# Minibinder variants against a Rhipicephalus zambeziensis lipocalin

A loop arginine marked one edge of the binding site on the target, a lipocalin from the tick Rhipicephalus zambeziensis. The binder was a 64-residue miniprotein. All structures and outcomes here were model predictions, with no experimental testing.

Target sequence: MHALLALFLVGLLFHGYVKSNAPSNQPTFQELYEFLNTGRPIWTVLSSAYLGARNQQLMCLNITKLSLKDDQYNYTYCYRNGSDTHCEEENALLKNDTKYPQIVVKGKTDKKGVTYRATYFHTNLWCVILRFTQNGEENCEMRVRDETVSKMNGTVTTDCEVAFDECKKNKYKYYDESCKTTNN

Starting binder: EEEEEEEEEEFEDDENDPEAAVKLHQFKRHHIPPGSDDPDEEVTVEETYDGNKIRAKYRRRKKK

The two are predicted to dock like this:
């Protein structure tokens, strides 16, 4: 019986496992596209960046698709300050011609887009790690589909949270039970 | 002689204003592009607190 396990392991090695024991994936453009292609919110659950003023952290950061066609991704970006929700429309370009698929968000100042690289995707958890540079420093975000976020009760560390921790940066949490609105 | 493009914008608010966090966030989101790969372009937003005052300064410099 144990010989069958040995053959399996050898097969994995011969099929080009570049980093055979790494927890991270290399997401495909199709995987990123499928992650984004939902009418339900996508939540920023974790970020290495602090969002808010010194003693007033923003919460419940999410995006909801307005349109996704070819490489054009338009969505409503929302967040909560205390009890008040703020939303604005954002537009992004999806890029497939890079090692990691990218979301390039167009900023209001219009000189450069905000660029997120997808460096980890978990098919069953519907979550992604995005990396981006800010003030010369690299940051990470963990974004999660609404379908899965309700299953994150805070007592179980998911593979996506492990992947976020590989960034070795600060960890600020932007989703909790207060983000659940009376839906329906 | 090298020609540069330069942009600056400043933000200031009172930390005790309940809207300050939102206004700062919008300022930063509209001015800080993550992941610029252009080696000739430098974009920074520096944020400081002076007592109850929040200050942020956006600066973009690009060489031609």
């Amino acid at each position: 019986m144990h010989a069958l396990l040995a053959l399996f392991l050898v097969g994995l090695l011969f099929h080009g496992y570049v980093k055979s024991n790494a927890p991270s994936n290399q997401p495909t453009f199709q995987e990123l596209y499928e992650f984004l292609n939902t009418g339900r919110p996508i939540w920023t659950v974790l970020s290495s960046a602090y969002l808010g003023a010194r003693n007033q952290q923003l919460m419940c950061l999410n995006i909801t698709k307005l349109s996704l066609k070819d490489d054009q991704y338009n969505y409503t970006y929302c967040y909560r300050n205390g009890s008040d929700t703020h939303c604005e429309e954002e537009n992004a370009l999806l890029k497939n011609d890079t090692k990691y698929p990218q979301i390039v968000v167009k900023g209001k100042t219009d000189k450069k887009g905000v660029t997120y690289r997808a460096t980890y995707f978990h098919t069953n958890l519907w979550c992604v790690i995005l990396r981006f540079t800010q003030n010369g420093e690299e940051n990470c975000e963990m974004r999660v589909r609404d379908e899965t976020v309700s299953k994150m009760n805070g007592t179980v560390t998911t593979d996506c949270e492990v992947a976020f921790d590989e960034c070795k940066k600060n960890k600020y949490k932007y989703y909790d039970e207060s983000c659940k609105t009376t839906n329906n | 002689e090298e020609e540069e493009e330069e942009e600056e914008e400043e933000f200031e608010d009172d930390e005790n204003d309940p809207e300050a966090a939102v206004k700062l966030h919008q300022f930063k989101r509209h001015h800080i592009p993550p992941g610029s790969d252009d080696p000739d372009e430098e974009v920074t937003v520096e944020e400081t607190y002076d007592g109850n005052k929040i200050r942020a300064k956006y600066r973009r410099r690009k060489k031609k």

Target residues are labelled as such below; all others belong to the binder. Initially, Glu15, Tyr49 and Gly51 gathered around target Arg54, while the binder's helix lay against target Tyr77 and Tyr79. Each variant was made from and compared with the template, the best design up to that point.

Variant 1. Y49W was evaluated for its effect on binding, and the prediction was unfavorable. Strand residue Tyr49 had packed against target Arg54 and hydrogen-bonded to its backbone. Tryptophan lay against target Ala53 and Arg54 without that bond, suggesting that the tyrosine hydroxyl was worth more than a larger ring.

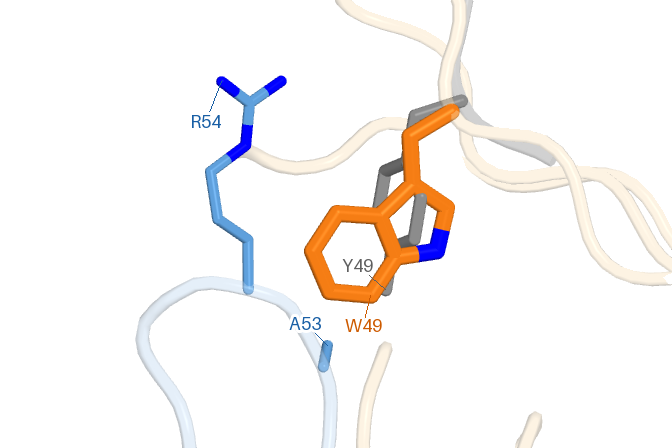
Y49W beside target Ala53 and Arg54, with the old side chain gray, the new one orange and target residues blue. Here and below, any dashes link polar atoms that lie close in one sampled model; the text goes by what most predictions agree on, which may be fewer bonds.

Variant 2. With I32G/P34G/V45I in place, the target was predicted to be engaged better than by the template. Loop positions 32 and 34 only grazed the target before and after, and strand position 45 kept its backbone bond to target Asn135. New backbone bonds joined His30 to target Lys108 and Pro33 to target Asn135. The glycines may have let the loop settle, though no mutation was isolated. This became the template.

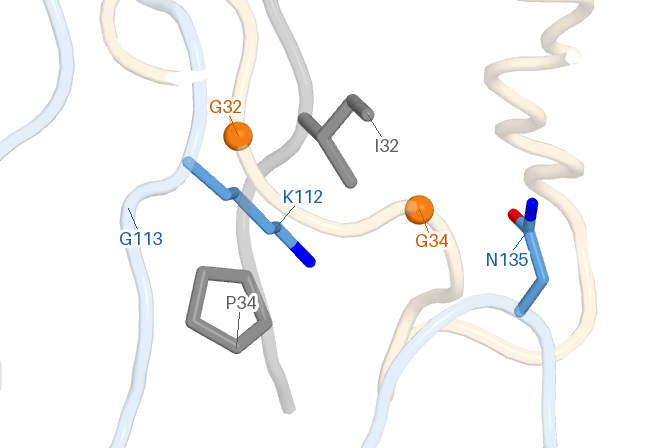
P34G and I32G near target Lys112, Gly113 and Asn135, with the old binder laid onto the new pose.

Variant 3. E19D was expected to leave the binder about as tight a partner as before. Helix residue Glu19 sat close to target Asp84, and the shorter aspartate preserved that pairing of like charges. The template was kept.

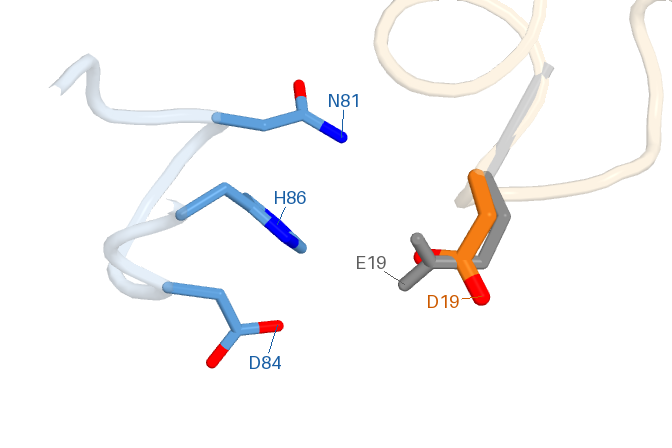
E19D with target Asn81, Asp84 and His86.

Variant 4. P18K/H30P/Y58F sharply reduced predicted affinity. Helix residue His30 had hydrogen-bonded to target Glu88 and the backbone of target Lys108. Proline made neither bond and met target Val105 and Val114 in a shifted pose. Lacking an amide hydrogen, it may have distorted the helix. Phe58 also lost the tyrosine's packing on target Lys111, while Lys18 kept the backbone bond to target Asn81.

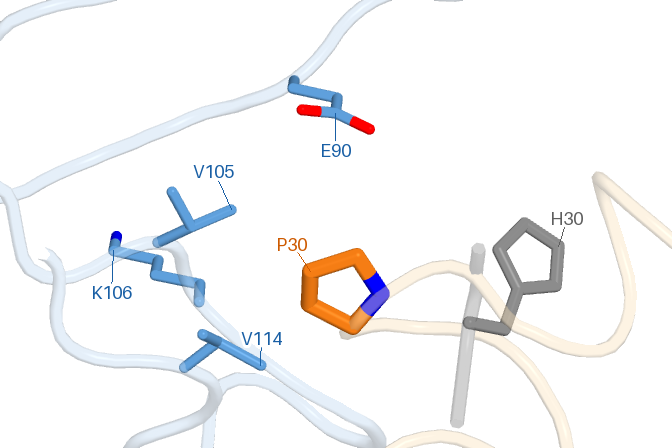
H30P with target Glu90, Val105, Lys106 and Val114, the old binder laid onto the new pose.

Variant 5. When the binder carried E15V/A21E/Y49F, its computed affinity fell steeply. Val15 and Phe49 still touched target Arg54, but the salt bridge and the backbone hydrogen bond to it were gone. In the helix, Ala21 had nestled against target Gly52, Ala53 and Gln56; glutamate lost the glycine contact and may have been too large and polar there. Any of these changes could have contributed.

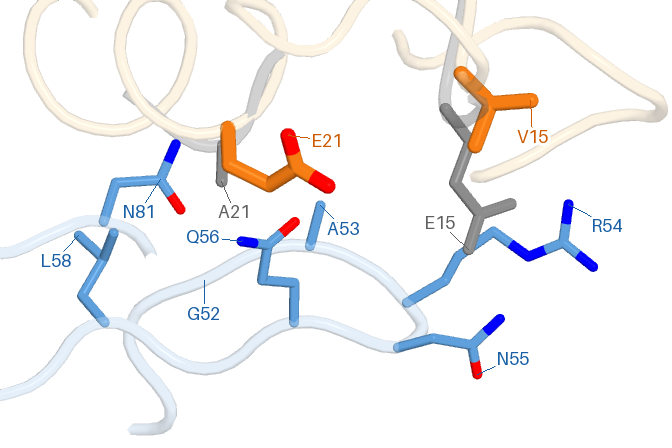
A21E and E15V with target Gly52 through Gln56, Leu58 and Asn81.

Variant 6. In silico, the affinity of R29K/G34P/E47R declined greatly relative to the template. In the helix, Lys29 reproduced arginine's packing on target Tyr77 and salt bridge to target Glu90. Pro34 met target Gln134, and Arg47 made no lasting contact. Elsewhere, His30 lost its backbone bond to target Lys108 and Glu15 its salt bridge to target Arg54. Loop stiffening by proline was one possible cause.

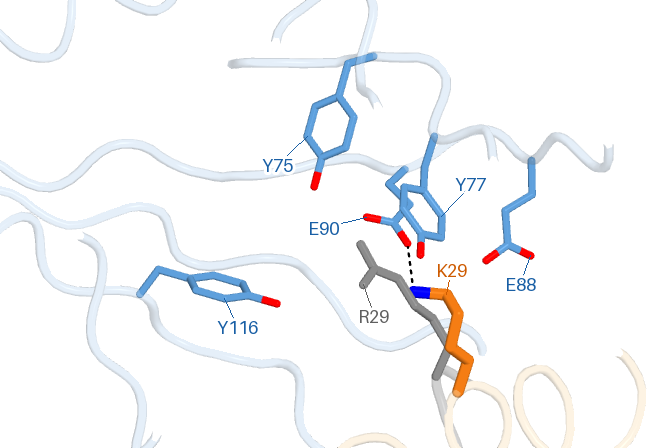
R29K among target Tyr75, Tyr77, Glu88, Glu90 and Tyr116.

Variant 7. L24F/R29Y/E41V was assessed for binding, and the computed verdict was strongly unfavorable. No reliable pose emerged, so new contacts could not be read. Arg29 and Glu41 had formed salt bridges with target Glu90 and Lys112, respectively, which uncharged replacements could not supply. Leu24 had only brushed target Gly52 and Ala53.

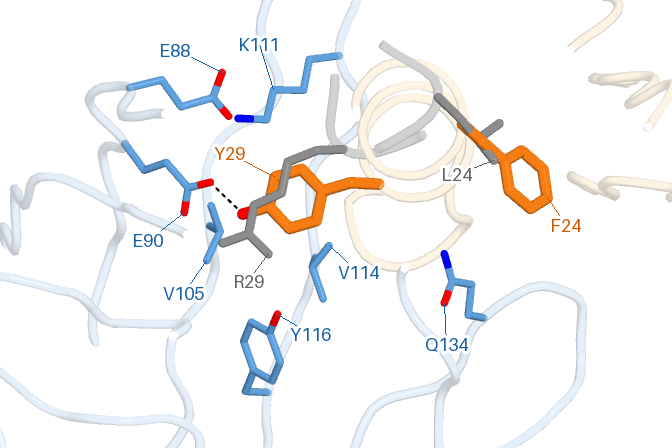
R29Y and L24F, with target residues including Glu88, Glu90, Val114 and Tyr116.

Variant 8. With H31M/P33L/S36D, the target was modelled as engaged about as well as by the template. Met31 packed on target Lys111 as histidine had, and Asp36 stayed peripheral. Leu33 retained contact with target Val114 and made a backbone bond to target Gln134, while the bond to target Asn135 passed from position 33 to Gly34. Gly51 lost its bond to target Arg54, possibly offsetting any gain. The mutations were not retained.

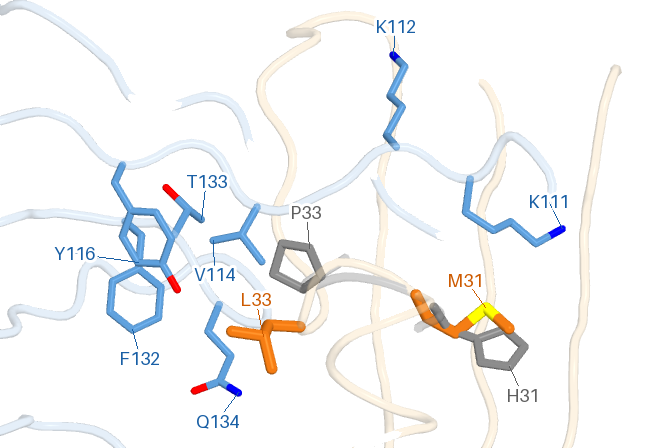
P33L and H31M with target residues including Lys111, Val114 and Gln134.

Variant 9. E46D was predicted to make an essentially unchanged partner for the target. Strand residue Glu46 had no persistent contact, and aspartate merely skimmed target Asn135, so little seemed at stake. The template stood.

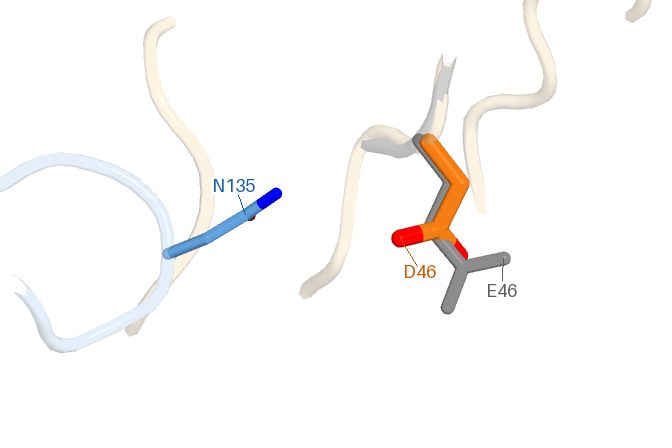
E46D beside target Asn135.

Variant 10. P33M enhanced predicted affinity. Pro33 had rested on target Gly113, Val114 and Gln134. Methionine kept the valine contact and gained a backbone bond to target Gln134, Gly34 took over the bond to target Asn135, and Asp37 reached target Thr115. This came despite lost hydrogen bonds from Gln26 to target Tyr79 and His30 to target Glu88. Releasing proline's backbone constraint may have helped, although Leu33 had made similar contacts in variant 8 without a net gain. This became the template.

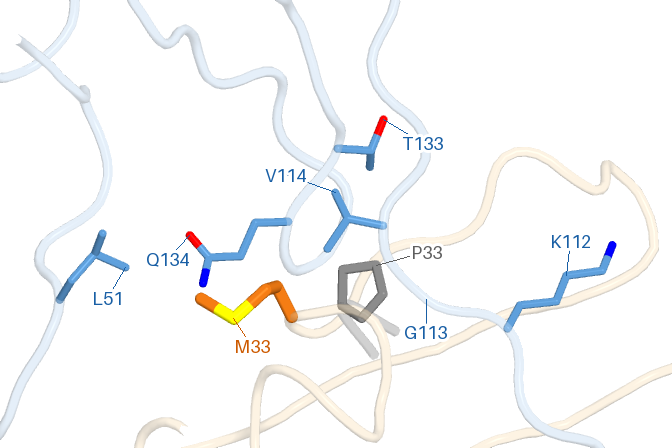
P33M with target Leu51, Lys112, Gly113, Val114, Thr133 and Gln134.

Variant 11. With H30D, computed affinity held steady. In this template His30 simply packed on target Lys108, and aspartate did likewise without forming a salt bridge. The histidine ring appeared dispensable, but the template was kept.

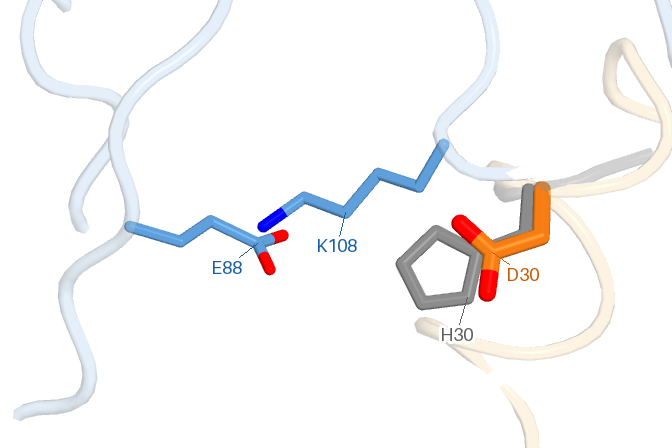
H30D with target Glu88 and Lys108.

Variant 12. In silico, the affinity of E19D/K28M/H30D was on par with the template. Asp19 no longer sat close to target Asp84, yet no benefit showed. Met28, like the lysine, lay at the fringe near target Gln134, and Asp30 again packed on target Lys108. None was carried forward.

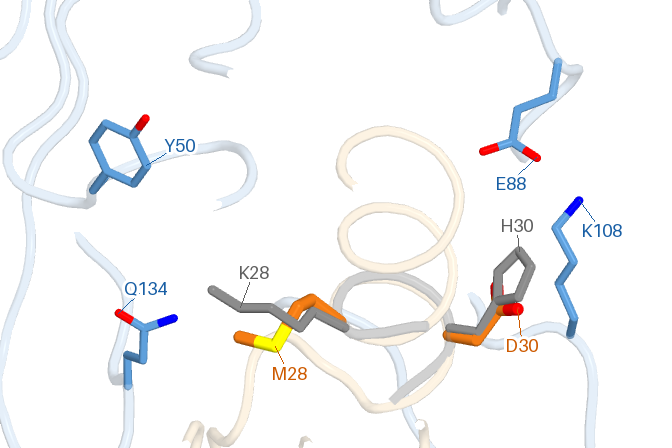
H30D and K28M with target Tyr50, Glu88, Lys108 and Gln134.

Variant 13. H30K/I45Q/I54F was evaluated, and the prediction was very unfavorable. Lys30 still packed on target Lys108, Gln45 kept the backbone bond to target Asn135, and Phe54 hardly reached the target. Met33 lost its bond to target Gln134, and Glu15 a bond to target Asn55. Repulsion between the lysines or disturbed binder strands might have contributed, but the contacts did not clearly explain so large a drop.

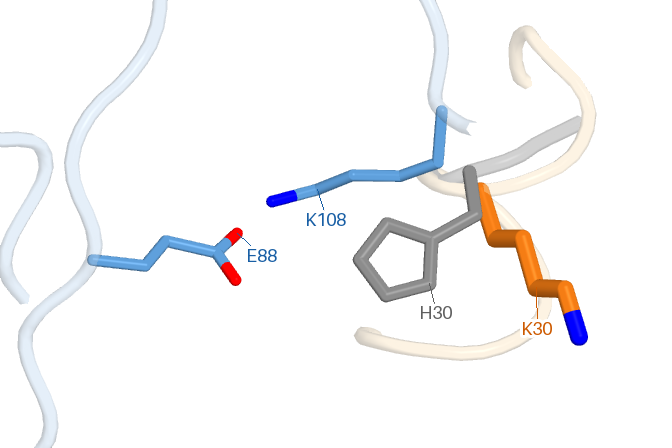
H30K with target Glu88 and Lys108.

Variant 14. With M33P/G34S/I45V in place, the target was predicted to be engaged worse than by the template. The loop lost its backbone bonds to target Gln134 and Asn135 and its packing on target Val114, while Val45 kept its backbone bond. The hydrogen bonds from Gln26 and His30 returned, suggesting that they were worth less than the loop contacts.

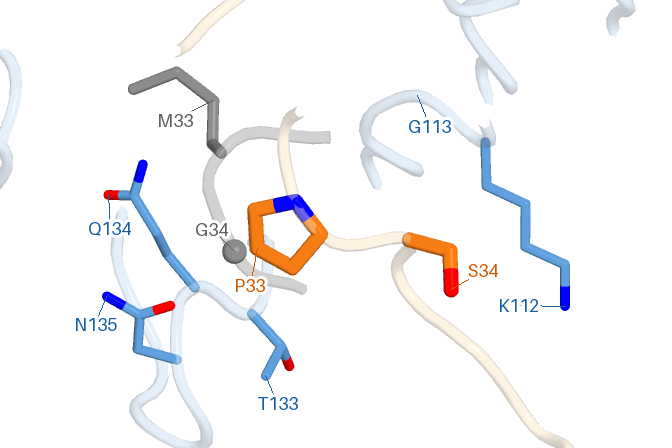
M33P and G34S with target Lys112, Gly113 and Thr133 through Asn135, the old binder laid onto the new pose.

Variant 15. E15L/I45L/E46D was expected to yield a partner about as tight as the template. Leu15 gave up the salt bridge to target Arg54 and hydrogen bonds to target Asn55, but still packed on the arginine. New backbone bonds from Leu15 and Ala21 to target Gln56 may have compensated. Leu45 kept the bond to target Asn135, which Asp46 only grazed. The template stayed.

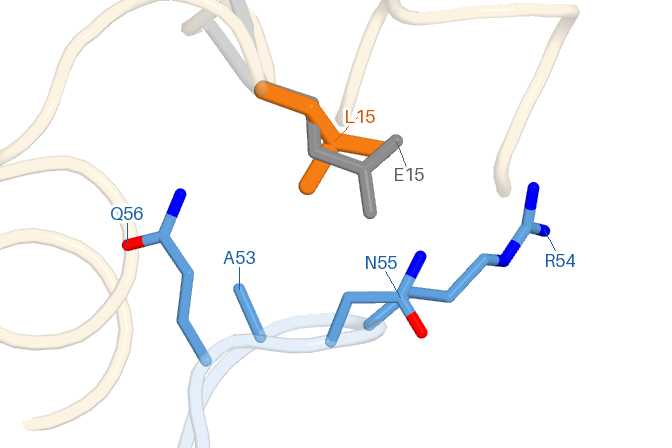
E15L with target Ala53, Arg54, Asn55 and Gln56.

Variant 16. P18I/L24M/D38S greatly reduced predicted affinity, and no trustworthy pose was obtained. Pro18 had made a backbone bond to target Asn81, Leu24 had little target contact, and Asp38 had none that lasted. These sparse contacts did not explain the result; Pro18 and Leu24 may have supported the binder's own shape.

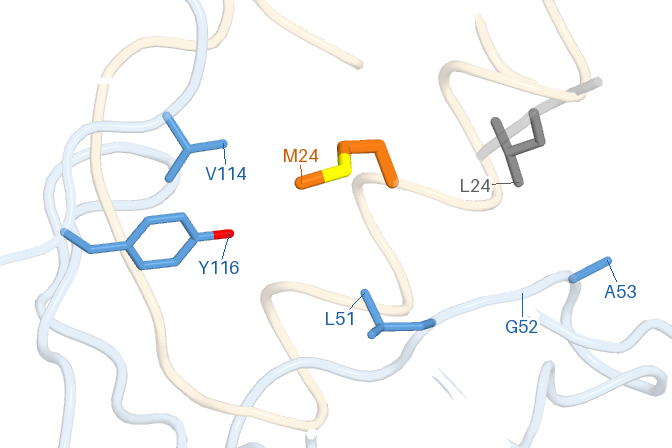
L24M with target Leu51, Gly52, Ala53, Val114 and Tyr116, the variant laid onto the earlier design's pose.

The best design overall was variant 10, carrying I32G/P33M/P34G/V45I. It was predicted to bind better than the starting binder, with a confidently modelled interface.

Final binder: EEEEEEEEEEFEDDENDPEAAVKLHQFKRHHGMGGSDDPDEEVTIEETYDGNKIRAKYRRRKKK

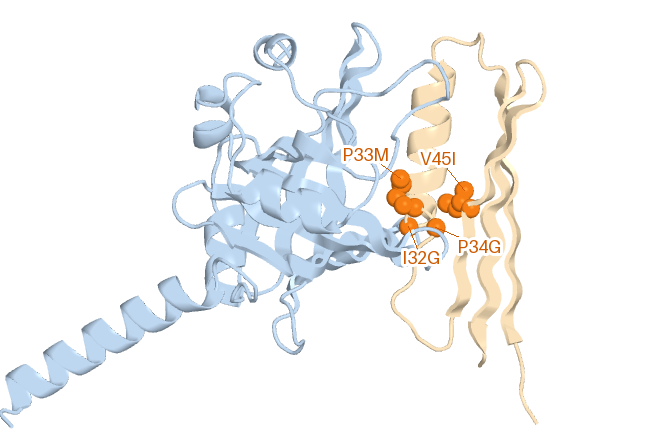
The final complex, with the target pale blue, the binder pale orange and side chains that differ from the start as orange spheres.

For this target, the predictions favored a flexible loop, with glycines flanking Met33, that laid a hydrophobic side chain on target Val114 and offered backbone bonds to target Gln134 and Asn135. At target Arg54 they favored Tyr49 with its hydroxyl, whereas the Glu15 salt bridge could be traded for other contacts. Position 45 bonded to target Asn135 through its backbone, and isoleucine or leucine suited it.

The helix carried the other main contacts: small Ala21 against target Gly52 and Ala53, Val22 and His25 against target Tyr79 and its neighbours, and positively charged Arg29 at target Tyr77 and Glu90. Val22 and His25 were never varied. Position 30 accepted histidine or aspartate beside target Lys108, and Glu7 and Glu9 paired with target Lys111.

The predictions argued against tryptophan at 49 and proline at 33. On the weaker evidence of combined mutations, they also disfavored proline at 30 or 34, lysine at 30, glutamate at 21, and replacing Pro18, Leu24 or Arg29.